# A nanobody against an MbtH family protein

The target is an MbtH family protein from Streptomyces triticirhizae. The site considered here spans several strands, their adjoining loops and a neighbouring helix.

Target sequence: MDSITAYARYDADWHIFVHEGDRSLGYCAGHPEEEFDPEDGTAALREGGWEVTGPWVEVPADAPDAEEGQWAAPVVRIAPETETVL

Starting nanobody: QVQLQESGGGLVQAGGSLTLSCAVSGLTFSSYEMGWFRQAPGKEREFVAAINKDGGSTYYTDSVKGRFTISRDNAKNTVFLQMNSLKPEDTAVYYCAAARFFWLGTDDPEVGVYYWGQGTQVTVSS

Here is the predicted structure of the unmutated complex.
């Protein structure tokens, strides 16, 4: 089973990148905040169809994935909402 | 109710220019990121450009970089797409879109879109 990880990285704005291993699944860009707020990150991911399934954790500077971002959280894809049948 | 109304489409010769406008009502415009998508005949709708809430950051699909410019006027609740050096492959219906966050580089860039316009036709003849 491939895990999916969201990374929060500051590059002029906070950006959130979603990866499955080496594969990029998308990113959210453009909000000008000075400090990362996990609640905002979780909300942005949910707008993109991702649900955060564990805590946001700081990525150590010497970790193998430190270049991906300063914060990471596990996510799953939210199934698309199906039509409501009446 | 929310309304996104595009204008400025038409027929233009290759190498020409057009400016699209999208007038927005029924929402707090400065709280939304705005964007443009396009759909050519027989193709899926594709992302073209996006602009953040205050206009400080812009994003473009590769095929339009250097030719198209997105901008916004928050006092007039309007987003614009300046299209220069138009090519026949730019022929499409262009849609204005509003989102809280555009999600880019994904298989489904429409997932974050809350509101769509009706579309305006752009036709570029050779």
């Amino acid at each position: 089973m491939d895990s999916i990880t969201a990374y929060a990285r500051y590059d002029a704005d906070w950006h959130i990148f979603v990866h499955e291993g080496d594969r990029s699944l998308g990113y959210c860009a453009g909000h000008p905040e000075e400090e990362f707020d996990p609640e905002d990150g979780t909300a942005a991911l949910r707008e993109g169809g991702w649900e955060v399934t564990g805590p946001w954790v700081e990525v150590p500077a010497d970790a193998p994935d430190a270049e991906e971002g300063q914060w990471a959280a596990p996510v799953v894809r939210i199934a698309p909402e199906t039509e409501t049948v009446l | 109710q929310v309304q996104l109304q595009e204008s400025g489409g038409g027929l233009v010769q290759a190498g020409g220019s057009l400016t699209l406008s999208c007038a927005v009502s029924g929402l707090t415009f400065s709280s939304y990121e705005m964007g443009w998508f396009r759909q050519a005949p027989g193709k899926e709708r594709e992302f073209v450009a996006a602009i953040n809430k205050d206009g400080g950051s812009t994003y473009y699909t590769d095929s339009v970089k250097g030719r198209f410019t997105i901008s916004r006027d928050n006092a007039k609740n309007t987003v614009f797409l300046q299209m220069n050096s138009l090519k026949p492959e730019d022929t499409a219906v262009y849609y204005c879109a509003a989102a809280r966050f555009f999600w880019l580089g994904t298989d489904d860039p429409e997932v974050g879109v809350y509101y769509w316009g009706q579309g305006t036709q752009v036709t570029v003849s050779s």

Residues are numbered sequentially along each chain, not by an antibody scheme, and belong to the nanobody unless marked as the target's. Every structure, and every verdict on binding, comes from computation rather than measurement. Each variant is compared with the parent sequence, meaning the best design up to that point.

## The CDR3 and CDR2 loops

The starting nanobody has no reliable modelled position on the target, so its contacts are unknown. The first variant changes Phe101 to Asn and Leu104 to Thr, both in CDR3. Predicted binding is reduced. The placement stays uncertain, leaving no contacts to explain the result.

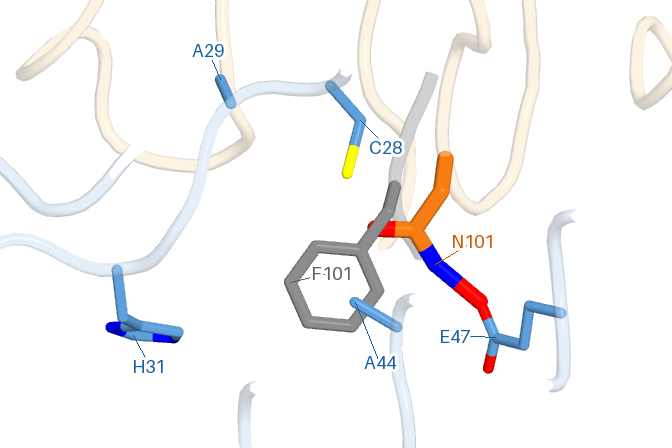
Phe101 to Asn near target Cys28, His31, Ala44 and Glu47, with the old side chain in gray, the new one in orange and target residues in blue. Here and below, any dashes link polar atoms that lie close in one sampled model; the text goes by what most predictions agree on, which may be fewer bonds.

Another CDR3 pair, Trp103 to Leu and Tyr114 to Phe, also starts from unknown contacts. It is expected to hurt. No dependable pose emerges, and neither change can be blamed alone.

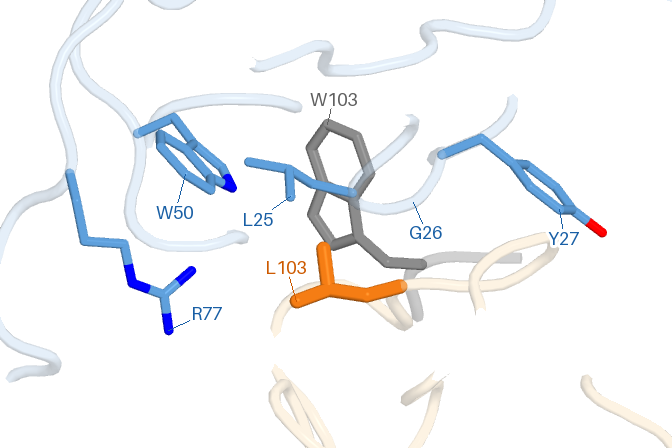
Trp103 to Leu near target Gly26, Tyr27 and Trp50, with the old binder laid onto the new pose.

Ser57 to Arg in CDR2 comes with Phe101 to Tyr, again with no established contacts. Predicted binding is greatly improved, and both changes enter the parent sequence. The nanobody now settles into a defined pose. Arg57 forms a salt bridge with target Asp11 and hydrogen-bonds to its backbone, while Tyr101 lies against target Cys28, His31, Ala44 and Glu47. A charge pair and a well-seated ring could each contribute.

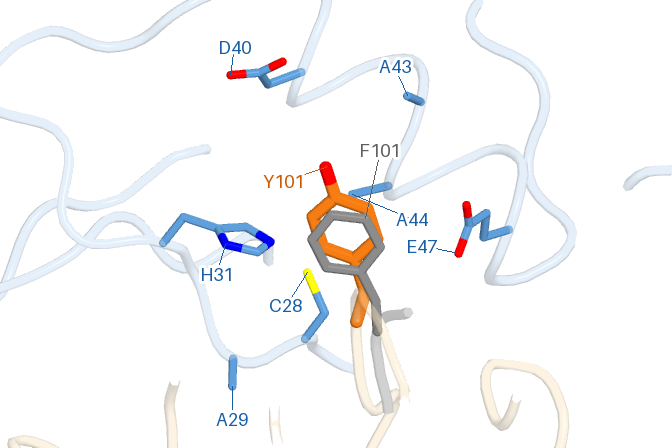
Phe101 to Tyr among target Cys28, His31, Ala44 and Glu47.

Gly105, in CDR3, only grazes target Leu25, Gly26 and Tyr27. Changing Gly105 to Pro is predicted to impair binding severely. The defined pose disappears, perhaps because proline's rigid backbone prevents the loop from lying along the target strand.

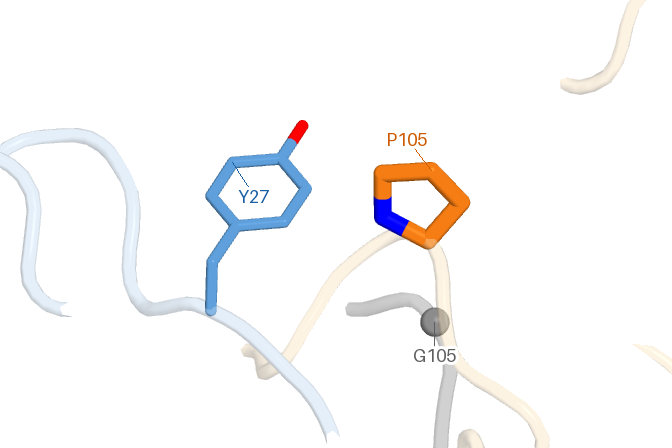
Gly105 to Pro beside target Tyr27.

## Along the target's strand and loop

Tyr59 in CDR2 hydrogen-bonds to target His15 and rests on target Tyr27 and Ala29. With Tyr59 to Leu, the nanobody is expected to be a much weaker binder. It can no longer be placed reliably, plausibly because leucine offers neither the flat ring nor the hydroxyl.

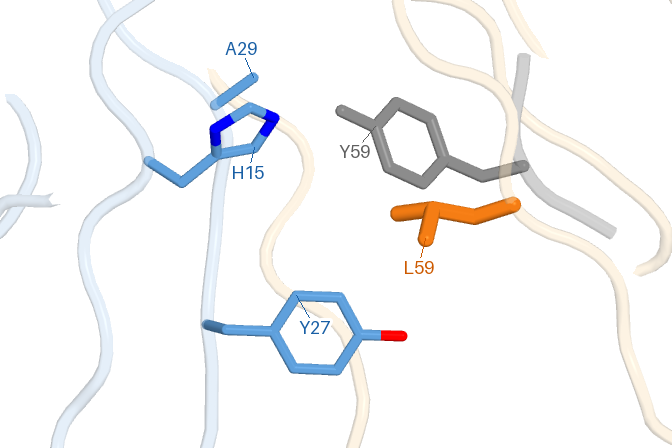
Tyr59 to Leu near target His15, Tyr27 and Ala29.

Glu33 to Asp in CDR1 is paired with Asp54 to Asn in CDR2. Glu33 brushes target Ala29 and Gly30, and Asp54 brushes target Pro32. This variant is predicted to bind more tightly and becomes the parent sequence. Asp33 stays marginal, Asn54 sits more fully against target Pro32, and Asn52 gains a hydrogen bond to the backbone of target Gly30. A closer fit to this loop may account for the gain.

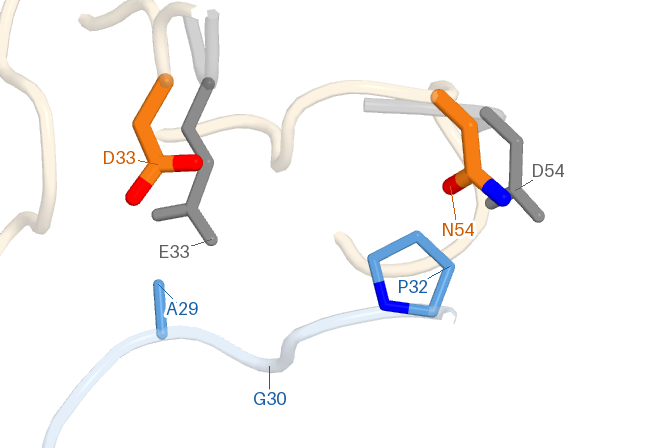
Glu33 to Asp and Asp54 to Asn near target Ala29, Gly30 and Pro32.

Gly105 to Glu revisits the glycine that skims target Leu25 to Tyr27. Predicted binding is essentially unchanged, and the glycine stays. Glu105 leans on target Tyr27, and Tyr59 adds contact with target His15. There is evidently room for a side chain, which suggests that proline's difficulty lies in its backbone.

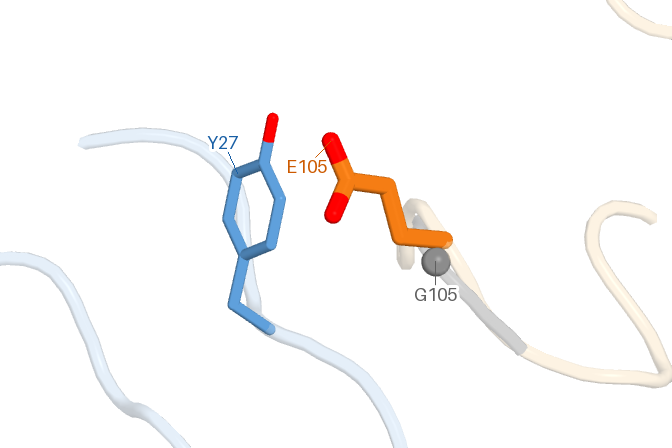
Gly105 to Glu beside target Tyr27.

The next variant combines Asp33 to Met with Leu104 to Gln. Asp33 scarcely reaches target Ala29, whereas Leu104 rests on target Tyr27 and forms a backbone-to-backbone hydrogen bond with it. The pair is expected to hurt badly. No trustworthy pose remains. Glutamine may cover the target's ring less well, though the methionine could equally be responsible.

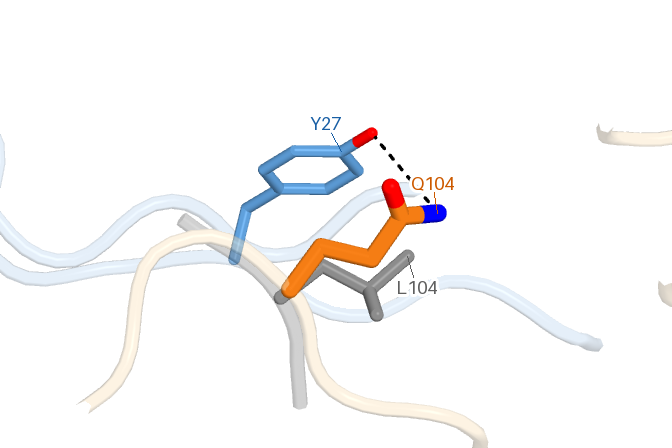
Leu104 to Gln beside target Tyr27.

Tyr59 to Glu replaces a residue that now hydrogen-bonds to the backbone of target Gly30, besides contacting target His15, Tyr27 and Ala29. Predicted binding is sharply reduced. Glu59 touches and hydrogen-bonds to target Tyr27, and Arg57 bonds to target His15, but Asn52 and Asn54 lose their hold on target Gly30 and Pro32. Taken with the leucine result, this suggests the position needs both a ring and a polar tip.

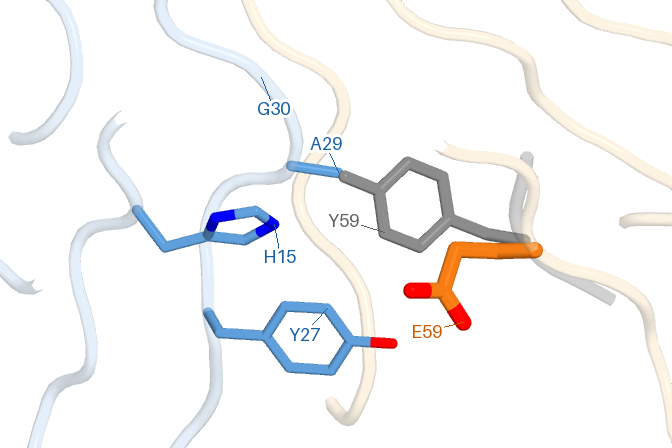
Tyr59 to Glu among target His15, Tyr27, Ala29 and Gly30.

## The helix and the acidic loop

Tyr114, late in CDR3, lies against Glu47 of the target helix and hydrogen-bonds to it. Tyr114 to Asn is predicted to improve binding and is carried forward. Asn114 hardly reaches the glutamate, Tyr101 gains contact with target Ala43, and Trp103 loses contact with target Ile16. The smaller residue may let CDR3 settle differently, but the contacts do not clearly explain the gain.

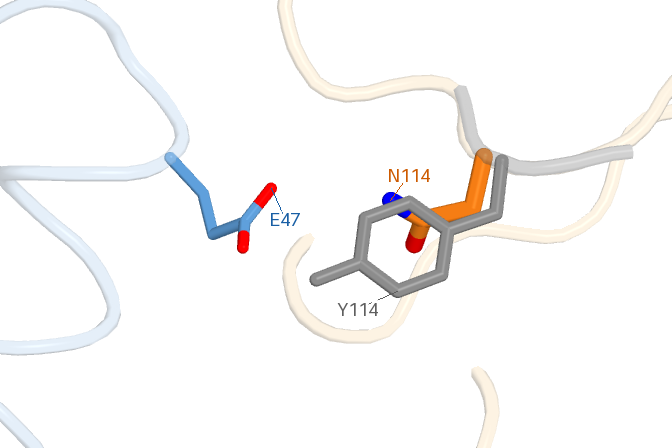
Tyr114 to Asn beside target Glu47.

Leu104 to Tyr and Gly112 to Ala alter the leucine on target Tyr27 and a CDR3 glycine at the fringe of target Glu47. The variant is expected to be a weaker binder. Both positions keep their contacts, but Asn52 and Tyr59 lose their hydrogen bonds to target Gly30, and Tyr59 leaves target Tyr27. Added bulk in CDR3 may displace CDR2.

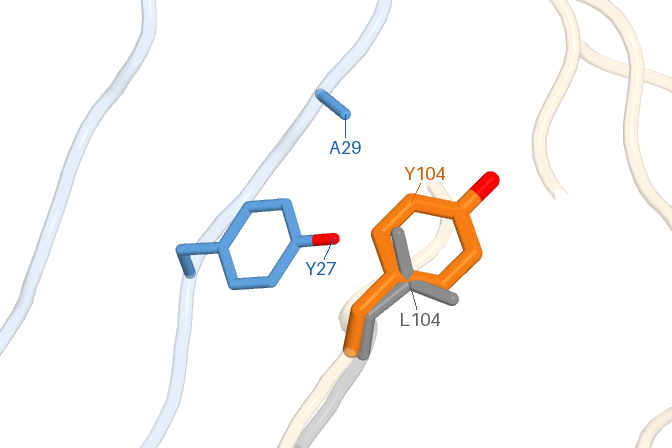
Leu104 to Tyr near target Tyr27 and Ala29.

Asn54 to Asp and Arg57 to Ser restore the starting CDR2. Asn54 rests on target Pro32, while Arg57 forms salt bridges with target Asp11 and Asp13 and touches target His15. Predicted binding stays about level, and the parent sequence is retained. Asp54 still meets target Pro32, and both Ser57 and Asn52 hydrogen-bond to target Asp13. The salt bridges thus appear replaceable, hinting that Tyr101 matters more than the arginine introduced alongside it.

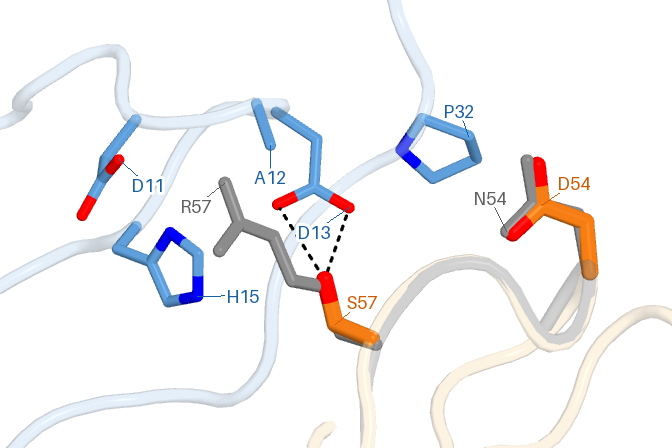
Arg57 to Ser and Asn54 to Asp near target Asp11, Asp13, His15 and Pro32.

## Between strand and helix, and along the rim

Asn52 to Glu is combined with Tyr101 to Ile. Asn52 bonds to the backbone of target Gly30, and Tyr101 spans target Cys28, His31, Ala43, Ala44 and Glu47. The variant is predicted to bind far more weakly. Its placement becomes uncertain, which could reflect the missing ring, a new negative charge near target Asp13, or both.

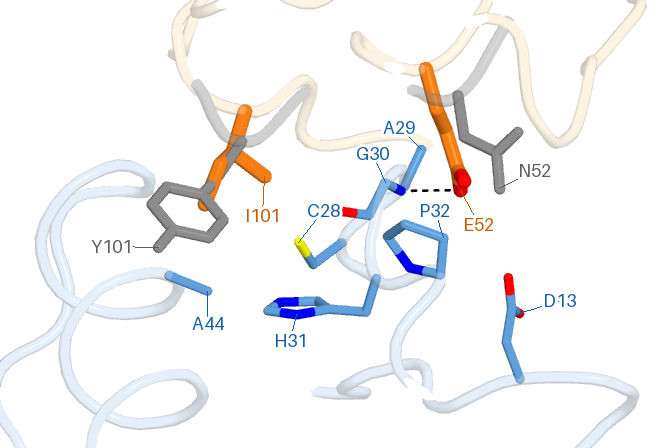
Tyr101 to Ile and Asn52 to Glu near target Asp13, Cys28, Gly30, His31 and Ala44.

Tyr101 to Met and Leu104 to Gln replace that same ring and the leucine on target Tyr27. Predicted binding is greatly reduced. Again there is no reliable pose. Flexible side chains may fit these surfaces poorly, but their separate effects are unknown.

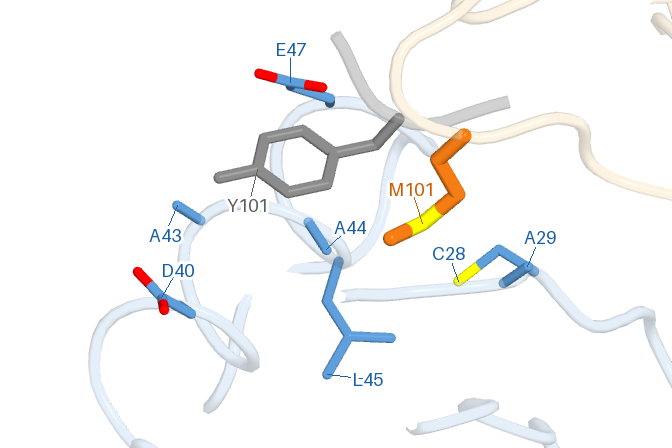
Tyr101 to Met near target Cys28, Ala43, Ala44 and Glu47.

Asp33 to Asn and Thr106 to Ile involve light contacts, the former with target Ala29 and the latter, in CDR3, with target Leu25 and Gly26. Together they are expected to hurt considerably. Ile106 stays peripheral, while Asn33 meets target Gly30, Lys53 meets target Pro32, and Asn52 bonds to target Asp13. However, Asn52 and Tyr59 lose their bonds to target Gly30, and Arg57 its salt bridge with target Asp13. This rearrangement of CDR2 may be the cost.

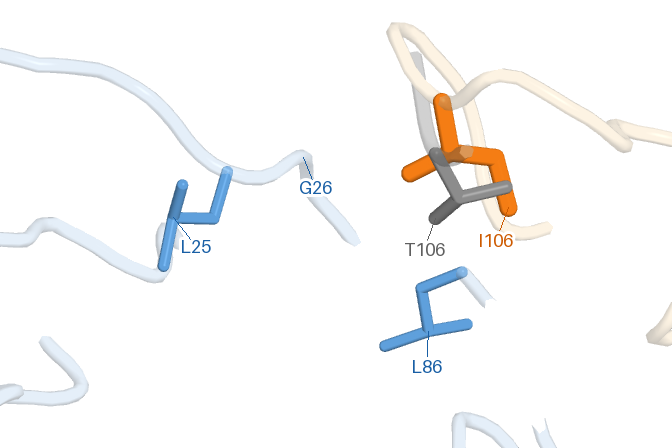
Thr106 to Ile near target Leu25, Gly26 and Leu86.

Asp107, in CDR3, sits just within reach of target Arg77. Asp107 to Leu is predicted to impair binding. Leucine finds no consistent contact, so even a loose attraction between opposite charges may be useful here.

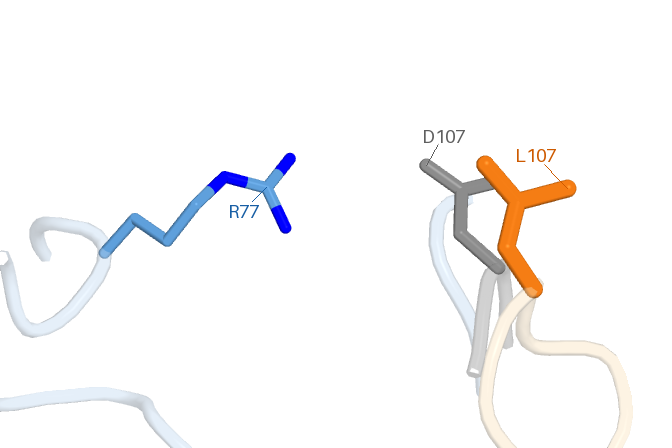
Asp107 to Leu near target Arg77.

## What the target wants

The best design carries Glu33 to Asp, Asp54 to Asn, Ser57 to Arg, Phe101 to Tyr and Tyr114 to Asn. It has a confidently modelled interface and is predicted to bind far more tightly than the start.

Its sequence: QVQLQESGGGLVQAGGSLTLSCAVSGLTFSSYDMGWFRQAPGKEREFVAAINKNGGRTYYTDSVKGRFTISRDNAKNTVFLQMNSLKPEDTAVYYCAAARYFWLGTDDPEVGVNYWGQGTQVTVSS

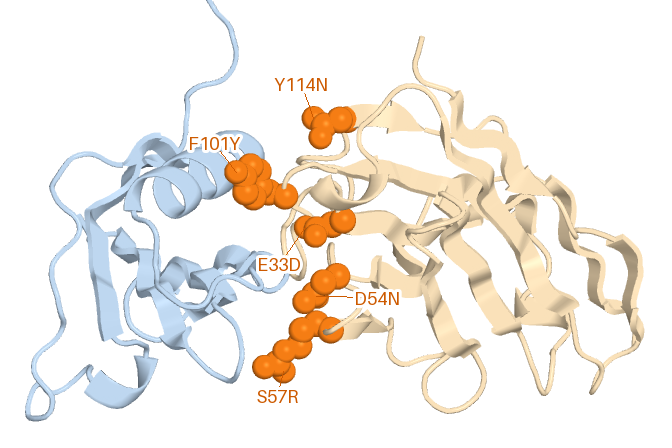
The final complex, with the target in pale blue, the binder in pale orange and side chains that differ from the start as orange spheres.

The predictions favor an aromatic core in CDR3. Tyr101 bridges target Cys28 and the helix. Trp103 lies among target Val18, Gly26 to Cys28, Ala44, Leu45, Gly48 and Trp50, and hydrogen-bonds to the backbone of target Ala44. Phe102 and Leu104 pair backbone to backbone with target Ala29 and Tyr27, while Val111 covers target Gly48. Tyr101, Trp103 and Leu104 look worth keeping, although each was replaced only alongside another change.

In CDR2, the predictions favor tyrosine at 59 and preserving the bonds from Asn52 and Tyr59 to target Gly30, whose loss repeatedly accompanies weaker predicted binding. Positions 54 and 57 accept either Asn with Arg or Asp with Ser. Elsewhere they favor Asn over Tyr at 114, an acidic residue at 107 and, tentatively, Asp at 33. They weigh against proline at 105, leucine or glutamate at 59, and leucine at 107.